Changing a minibinder against an actinomycete KaiB domain-containing protein

The target is a KaiB domain-containing protein from Actinomycetes: MSAQRGRREGLWVSTPMTTYSFRLYVVGQTPRSASAASNLRGLCDTYLPGCHEIEVIDAATRPDLAEEERILATPTVIRVAPLPKFRVIGDLSDQGRVARFLGLPGVNAASPDGPER

The starting minibinder is: NEEEEEEEEEEEEEESEDEDKEKQIKILRRYIRFYKRMAKRAREYLKNYNDDDDDTGGIKKSELKFFLEEALEPKKNLRKLIKKIKKNQ

This is the structural model for those sequences.
Amino acid sequence: MSAQRGRREGLWVSTPMTTYSFRLYVVGQTPRSASAASNLRGLCDTYLPGCHEIEVIDAATRPDLAEEERILATPTVIRVAPLPKFRVIGDLSDQGRVARFLGLPGVNAASPDGPER
Amino acid sequence: NEEEEEEEEEEEEEESEDEDKEKQIKILRRYIRFYKRMAKRAREYLKNYNDDDDDTGGIKKSELKFFLEEALEPKKNLRKLIKKIKKNQ
């Protein structure tokens, strides 16, 4: 007679799997590259918990990929899915701005009366 | 654009040297090509800059110029490194 442990029946997630995919282009293993990657991961954990994929591409070893995306400067993050593509250049430290330019959900919830440039 | 003319003679002299050095130089030349093409794209973007065109996530024109200039320093340093590797065999 097996013990009947209460398994949580609601573990399946019925939400559609809308996964946001990002590529972060950097050059080299530098503090700027590490900071940009950390900022992007934090941003995605905040706005897209469990619904994101991040690929960090070092243009120093994969310049062909950076050329295909026509990178203007590094660091640069590109939202490659869902379409349309968005991109942001810089160290990605301003999460609100980055989330807004990447078209992420929920970005305007906290600041209704202070427009920024 | 014209960075090849100074290295042409050196490449011929180094044929009998270490494979690892050749691989290093090849990698460094890929980095230089990346910076050259990135700078070219950024300059073309600046020439055609339109406030309605937001491919860069709302980056200001002055910030893009700053990043463009920052990218040129690594290219110069990489060319110097290639010359140093070739002379130190």
């Amino acid at each position: 007679m097996s013990a009947q442990r209460g398994r949580r029946e609601g573990l399946w997630v019925s939400t559609p799997m809308t996964t946001y995919s990002f590529r972060l282009y950097v050059v080299g293993q530098t503090p700027r590259s590490a900071s940009a990657a950390s900022n992007l991961r934090g941003l995605c954990d905040t706005y897209l918990p469990g619904c994101h994929e991040i690929e960090v591409i070092d243009a120093a070893t994969r310049p062909d990929l950076a050329e295909e995306e026509r990178i203007l400067a590094t660091p640069t993050v590109i939202r490659v899915a869902p379409l349309p593509k968005f991109r942001v250049i810089g160290d990605l430290s301003d999460q609100g701005r980055v989330a807004r330019f990447l078209g992420l959900p929920g970005v305007n919830a906290a600041s209704p009366d202070g427009p920024e440039r | 654009n014209e960075e090849e003319e100074e290295e042409e003679e050196e490449e011929e002299e180094e044929e009998s040297e270490d494979e690892d050095k050749e691989k290093q130089i090849k990698i460094l030349r890929r980095y230089i090509r990346f910076y050259k093409r990135m700078a070219k794209r950024a300059r073309e973007y600046l020439k055609n800059y339109n406030d309605d065109d937001d491919d860069t996530g709302g980056i200001k024109k002055s910030e893009l110029k700053f990043f463009l200039e920052e990218a040129l320093e690594p290219k110069k340093n990489l060319r110097k490194l290639i010359k140093k590797i070739k002379k130190n065999q």

All structures and outcomes here are computed, so each verdict reflects a predicted interface and no measured affinity.

The first mutant changes F to K at position 34, in the binder's first helix, and comes out behind the starting design in the prediction. An aromatic ring gives way to a flexible, charged chain, but neither design settles convincingly on the target, so contacts cannot explain the loss.

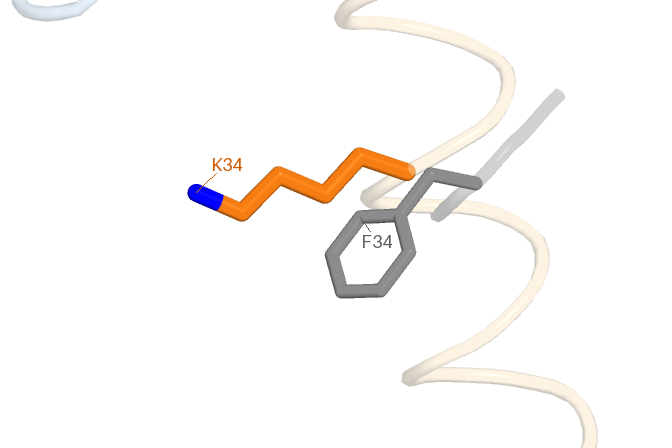
F to K at binder position 34, with the old binder laid onto the new pose and the old side chain gray and the new one orange; target residues would be blue, but none is close enough to draw. Here and below, any dashes link polar atoms that lie close in one sampled model; the description keeps to bonds found in a majority of the models.

Changing D to E at loop position 55 and L to A at position 64, in the second helix, is predicted to be damaging. One lengthens an acid and the other trims a hydrophobic side chain. The placement remains uncertain, and neither can be singled out.

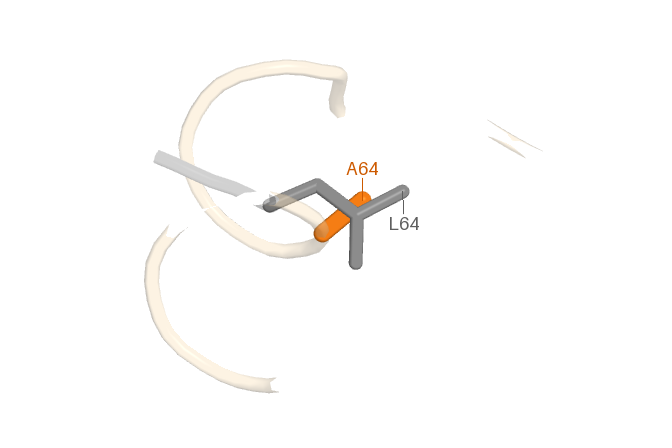
L to A at binder position 64, with the old binder laid onto the new pose and no target residue close enough to draw.

A mutant with M to Q at position 38, in the first helix, and L to M at position 64 also comes out behind in the prediction. Position 38 turns polar while 64 stays hydrophobic, but there is still no reliable pose to interpret.

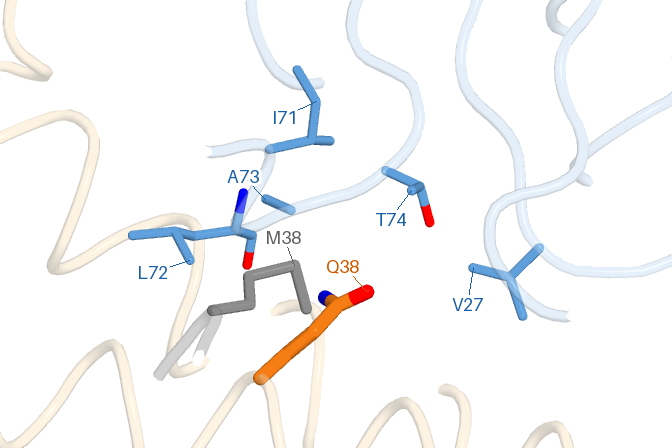
M to Q at binder position 38, with target V27, I71, L72, A73 and T74.

R to V at position 41, further along the first helix, is predicted to be damaging. A long cation becomes a short, branched hydrocarbon, with no trustworthy contacts before or after. The starting design remains the running best.

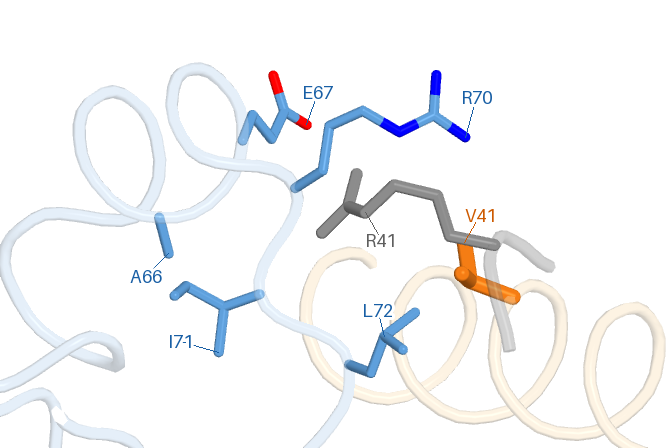
R to V at binder position 41, with target A66, E67, R70, I71 and L72.

The next mutant pairs Y to M at position 31 with T to E at position 56, and comes out ahead in the prediction. The binder now has a credible pose. Its M31, in the first helix, rests against target A60, while its loop residue E56 makes no lasting contact. A flexible, nonpolar methionine plausibly suits that small alanine, though the gain belongs to the pair. Both changes are carried forward.

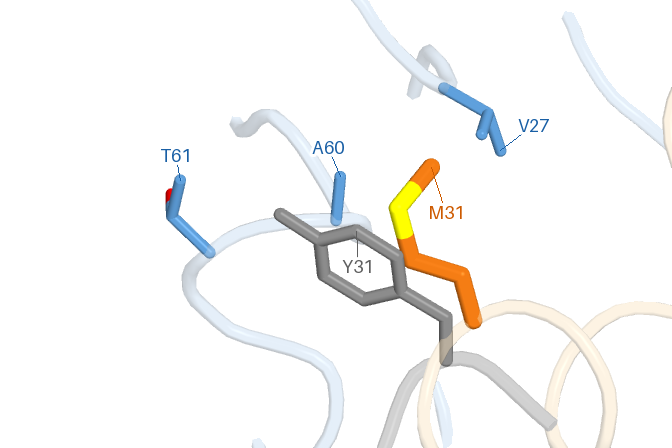
Y to M at binder position 31, with target V27, A60 and T61.

R to E at position 41, together with K to N at loop position 60, is predicted to be severely damaging. In the running best, binder R41 forms a salt bridge with target E67, hydrogen bonds to the backbone of target I71 and lies against target R70 despite their shared charge. Binder K60 lies similarly against target R97. The mutant has no dependable pose. Glutamate would face another acid and cannot donate that hydrogen bond, which makes it a likely culprit, but the effect of N60 is not separated.

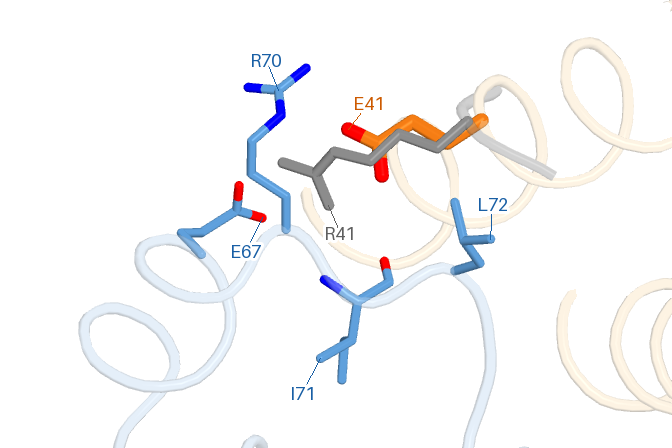
R to E at binder position 41, with the mutant laid onto the earlier design's pose, beside target E67, R70, I71 and L72.

With F to A at position 34, the mutant comes out far ahead in the prediction and becomes the running best. The phenylalanine lay against target V27, A59 and A66; the alanine meets V27, A59 and A60, and the binder shifts. Binder M31 gains target G28, and binder R37 takes over from R30 against target P63, while binder D55 loses its salt bridge to target R97 and its contact with F101. A small nonpolar side chain probably lets the helix seat better here, which would also fit the earlier setback with long, charged lysine.

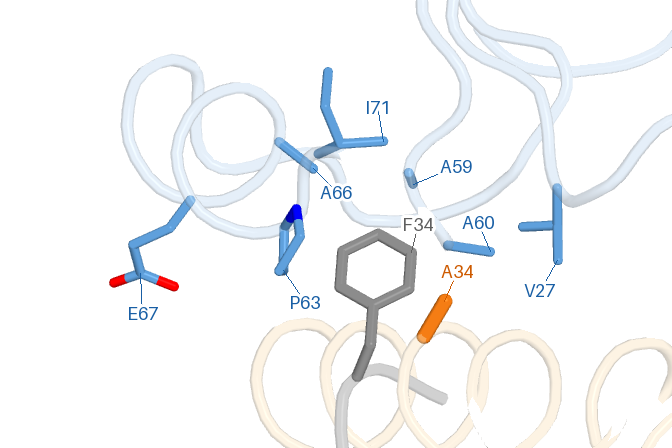
F to A at binder position 34, with target V27, A59, A60, P63, A66, E67 and I71.

M to L at position 38 is predicted to be very damaging. The methionine lies along the target loop of I71, L72, A73 and T74, and with leucine the pose becomes unreliable. Both are hydrophobic, so shape is the likelier issue: leucine's forked end may not fit where a slender chain does.

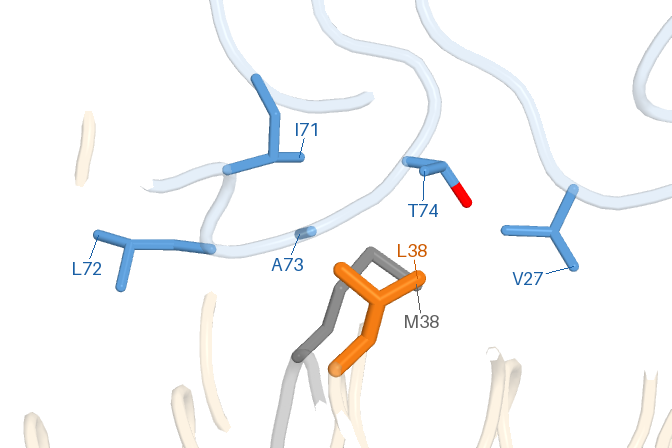
M to L at binder position 38, with target V27, I71, L72, A73 and T74.

Changing R to A at position 41 leaves the mutant behind in the prediction. In the running best, the arginine leans on target R70 and hydrogen bonds to the I71 backbone, whereas alanine only grazes target I71 and L72. The position seems to need both reach and a suitable hydrogen bond donor.

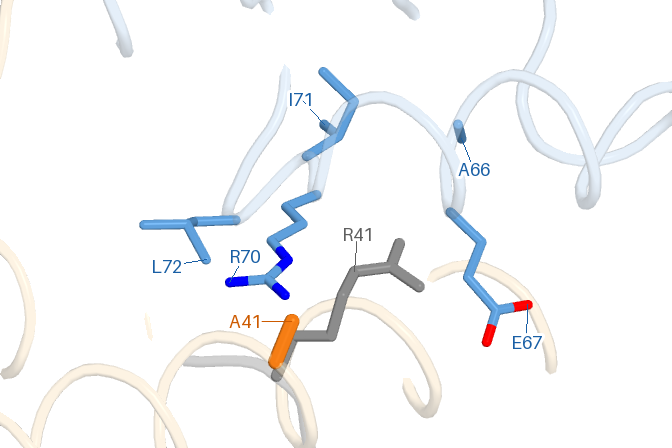
R to A at binder position 41, with target A66, E67, R70, I71 and L72.

M to I at position 38 is predicted to be tolerated, roughly level with the running best. Isoleucine keeps the contacts with target I71, L72 and A73 and gives up T74. Branching as such is therefore acceptable, and the difference from leucine may lie in where the branch falls. Methionine stays.

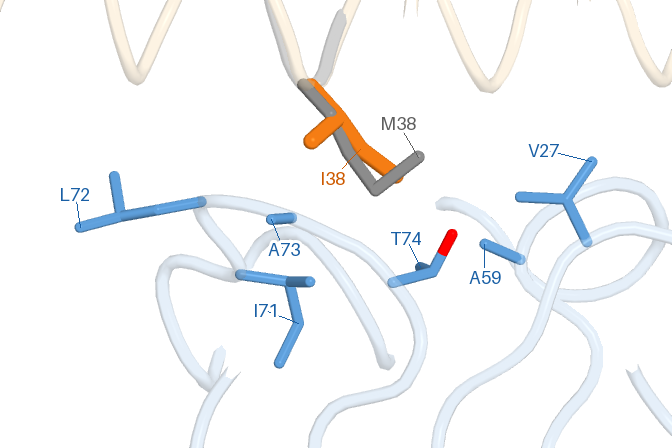
M to I at binder position 38, with target V27, A59, I71, L72, A73 and T74.

M to V at the same position comes out far behind in the prediction, and the binder no longer docks convincingly. Valine branches like isoleucine but is one carbon shorter, so it may be too short to cover the target loop from I71 to T74.

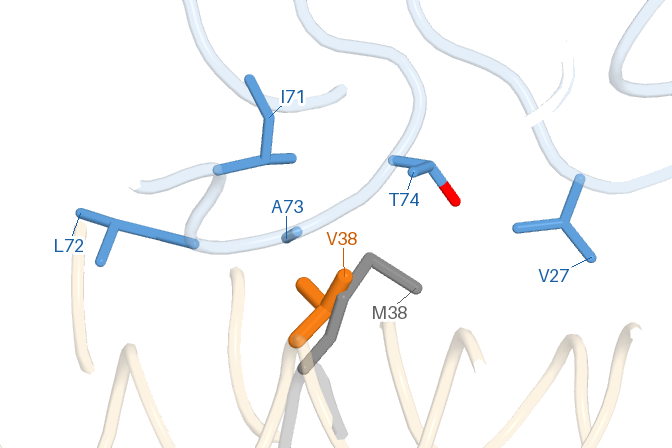
M to V at binder position 38, with target V27, I71, L72, A73 and T74.

Combining R to Y at position 41 with E to D at position 70, in the second helix, is predicted to be strongly damaging. The tyrosine touches target E67 and R70 and hydrogen bonds to E67, but the bond to the I71 backbone is gone. Binder D70 forms a salt bridge with target R32, which the glutamate only brushed, and binder A34 loses target A60. New polar contacts thus do not guarantee a gain. Losing the arginine's backbone bond may matter more, though the changes are not tested apart.

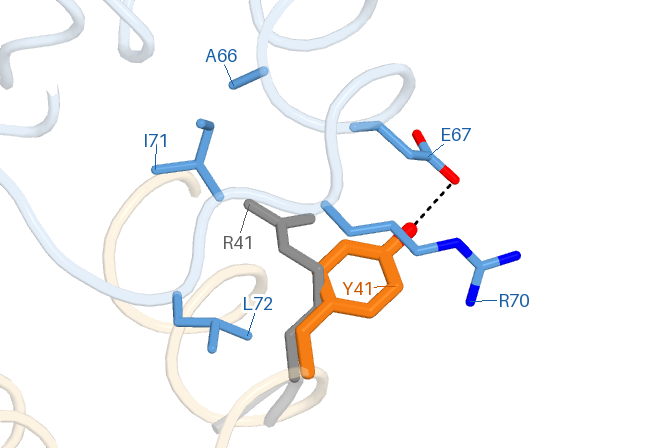
R to Y at binder position 41, with target A66, E67, R70, I71 and L72.

The mutant with E to D at position 63 and E to Q at position 70, both in the second helix, comes out behind in the prediction. Position 63 has no stable target contact with either acid, and neutral Q70 loses the faint contact with target R32. The pose moves, parting binder R37 from target P63 and binder L64 from target L72. That lost packing may explain the result, but cannot be pinned on either change.

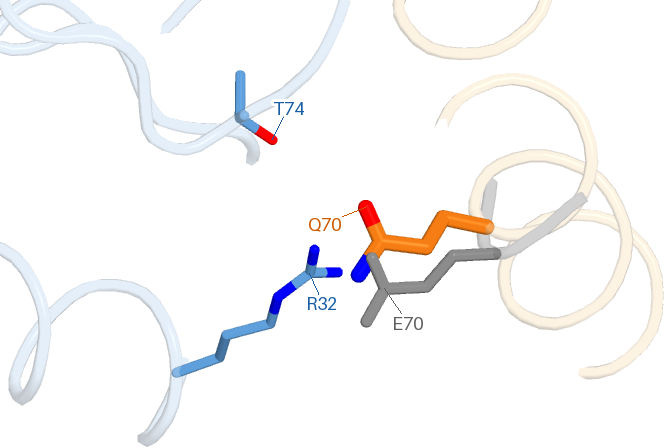
E to Q at binder position 70, with target R32 and T74.

K to F at position 60 is predicted to be advantageous. In the running best, this loop lysine has no persistent contact, whereas phenylalanine settles against target R97 and F101. An aromatic ring suits both an arginine and another ring, and brings no positive charge toward R97. Nearby, binder G58 gains a backbone-to-backbone hydrogen bond with target I89, and binder I59 meets target R87, suggesting that the loop is better anchored on the target's strand. Binder M31 replaces A34 against target A60, and binder R37 leaves target P63. The change is kept.

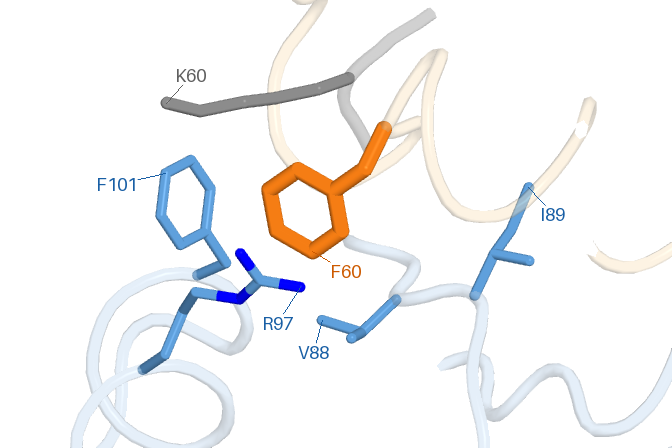
K to F at binder position 60, with the old binder laid onto the new pose, beside target V88, I89, R97 and F101.

M to Q at position 38, this time alone, comes out behind in the prediction. Glutamine keeps target L72, A73 and T74 and hydrogen bonds to both the side chain and backbone of T74, but loses I71. Binder E63 also comes away from target I89 and G90. The hydrogen bonds apparently do not repay the cost of putting an amide against a largely nonpolar loop.

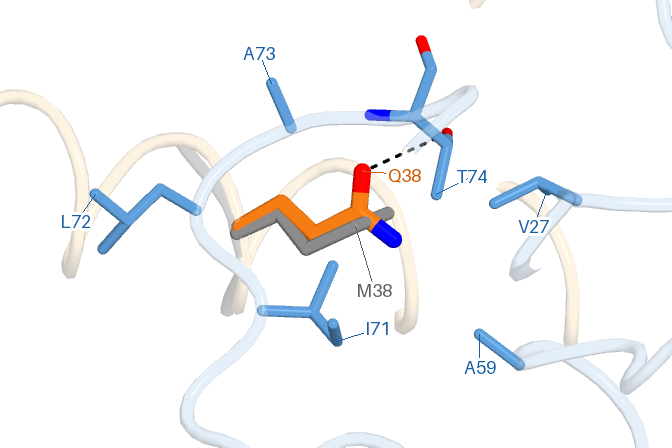
M to Q at binder position 38, with target V27, A59, I71, L72, A73 and T74.

P to E at position 74, in the second helix, is predicted to be advantageous and is carried forward. Neither residue holds a contact with the target, so the contacts do not explain the gain. Removing a proline may let the helix form more regularly.

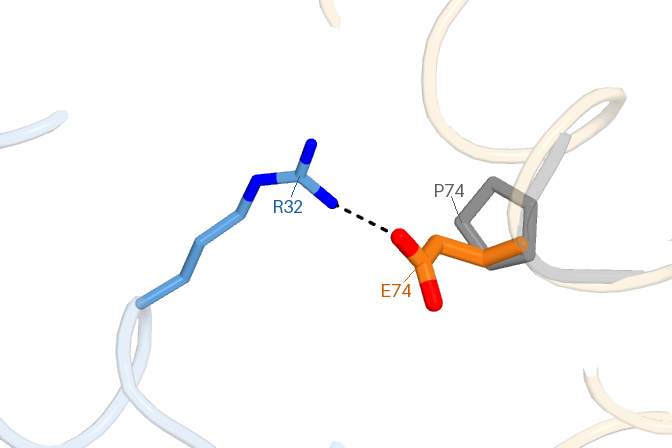
P to E at binder position 74, with target R32.

This mutant is the best overall, far ahead of the start in the prediction and with a confidently modelled interface. It carries Y to M at position 31, F to A at 34, T to E at 56, K to F at 60 and P to E at 74.

Its sequence is: NEEEEEEEEEEEEEESEDEDKEKQIKILRRMIRAYKRMAKRAREYLKNYNDDDDDEGGIFKSELKFFLEEALEEKKNLRKLIKKIKKNQ

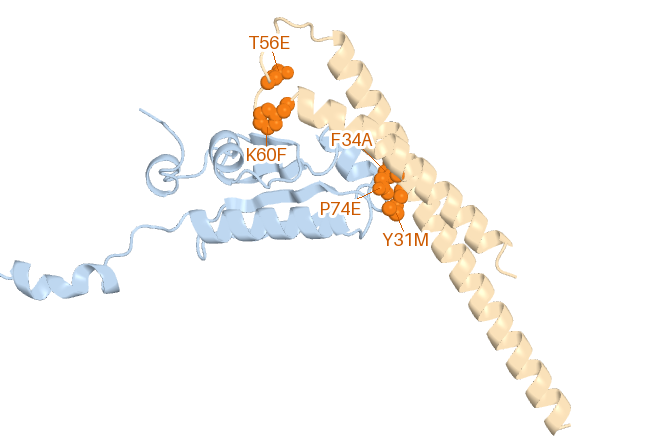
The final complex, with the target pale blue, the binder pale orange and side chains that differ from the start as orange spheres.

The predictions favor a first helix with closely fitting nonpolar side chains: M31 and a small A34 against the target patch of V27, G28, A59 and A60, and methionine or isoleucine at 38 along target I71 to T74. They favor arginine at 41, reaching the target's I71 backbone. In the binder loop, they favor aromatic F60 against target R97 and F101, with G58 and I59 lying along the strand at target I89. In the second helix, binder L64 and F67 cover target L72 to T74, while E63 and E70 form salt bridges with target R97 and R32, though none of these is tested alone. The predictions argue against phenylalanine or lysine at 34, leucine, valine or glutamine at 38, replacing R41, proline at 74, and trading good packing for added hydrogen bonds.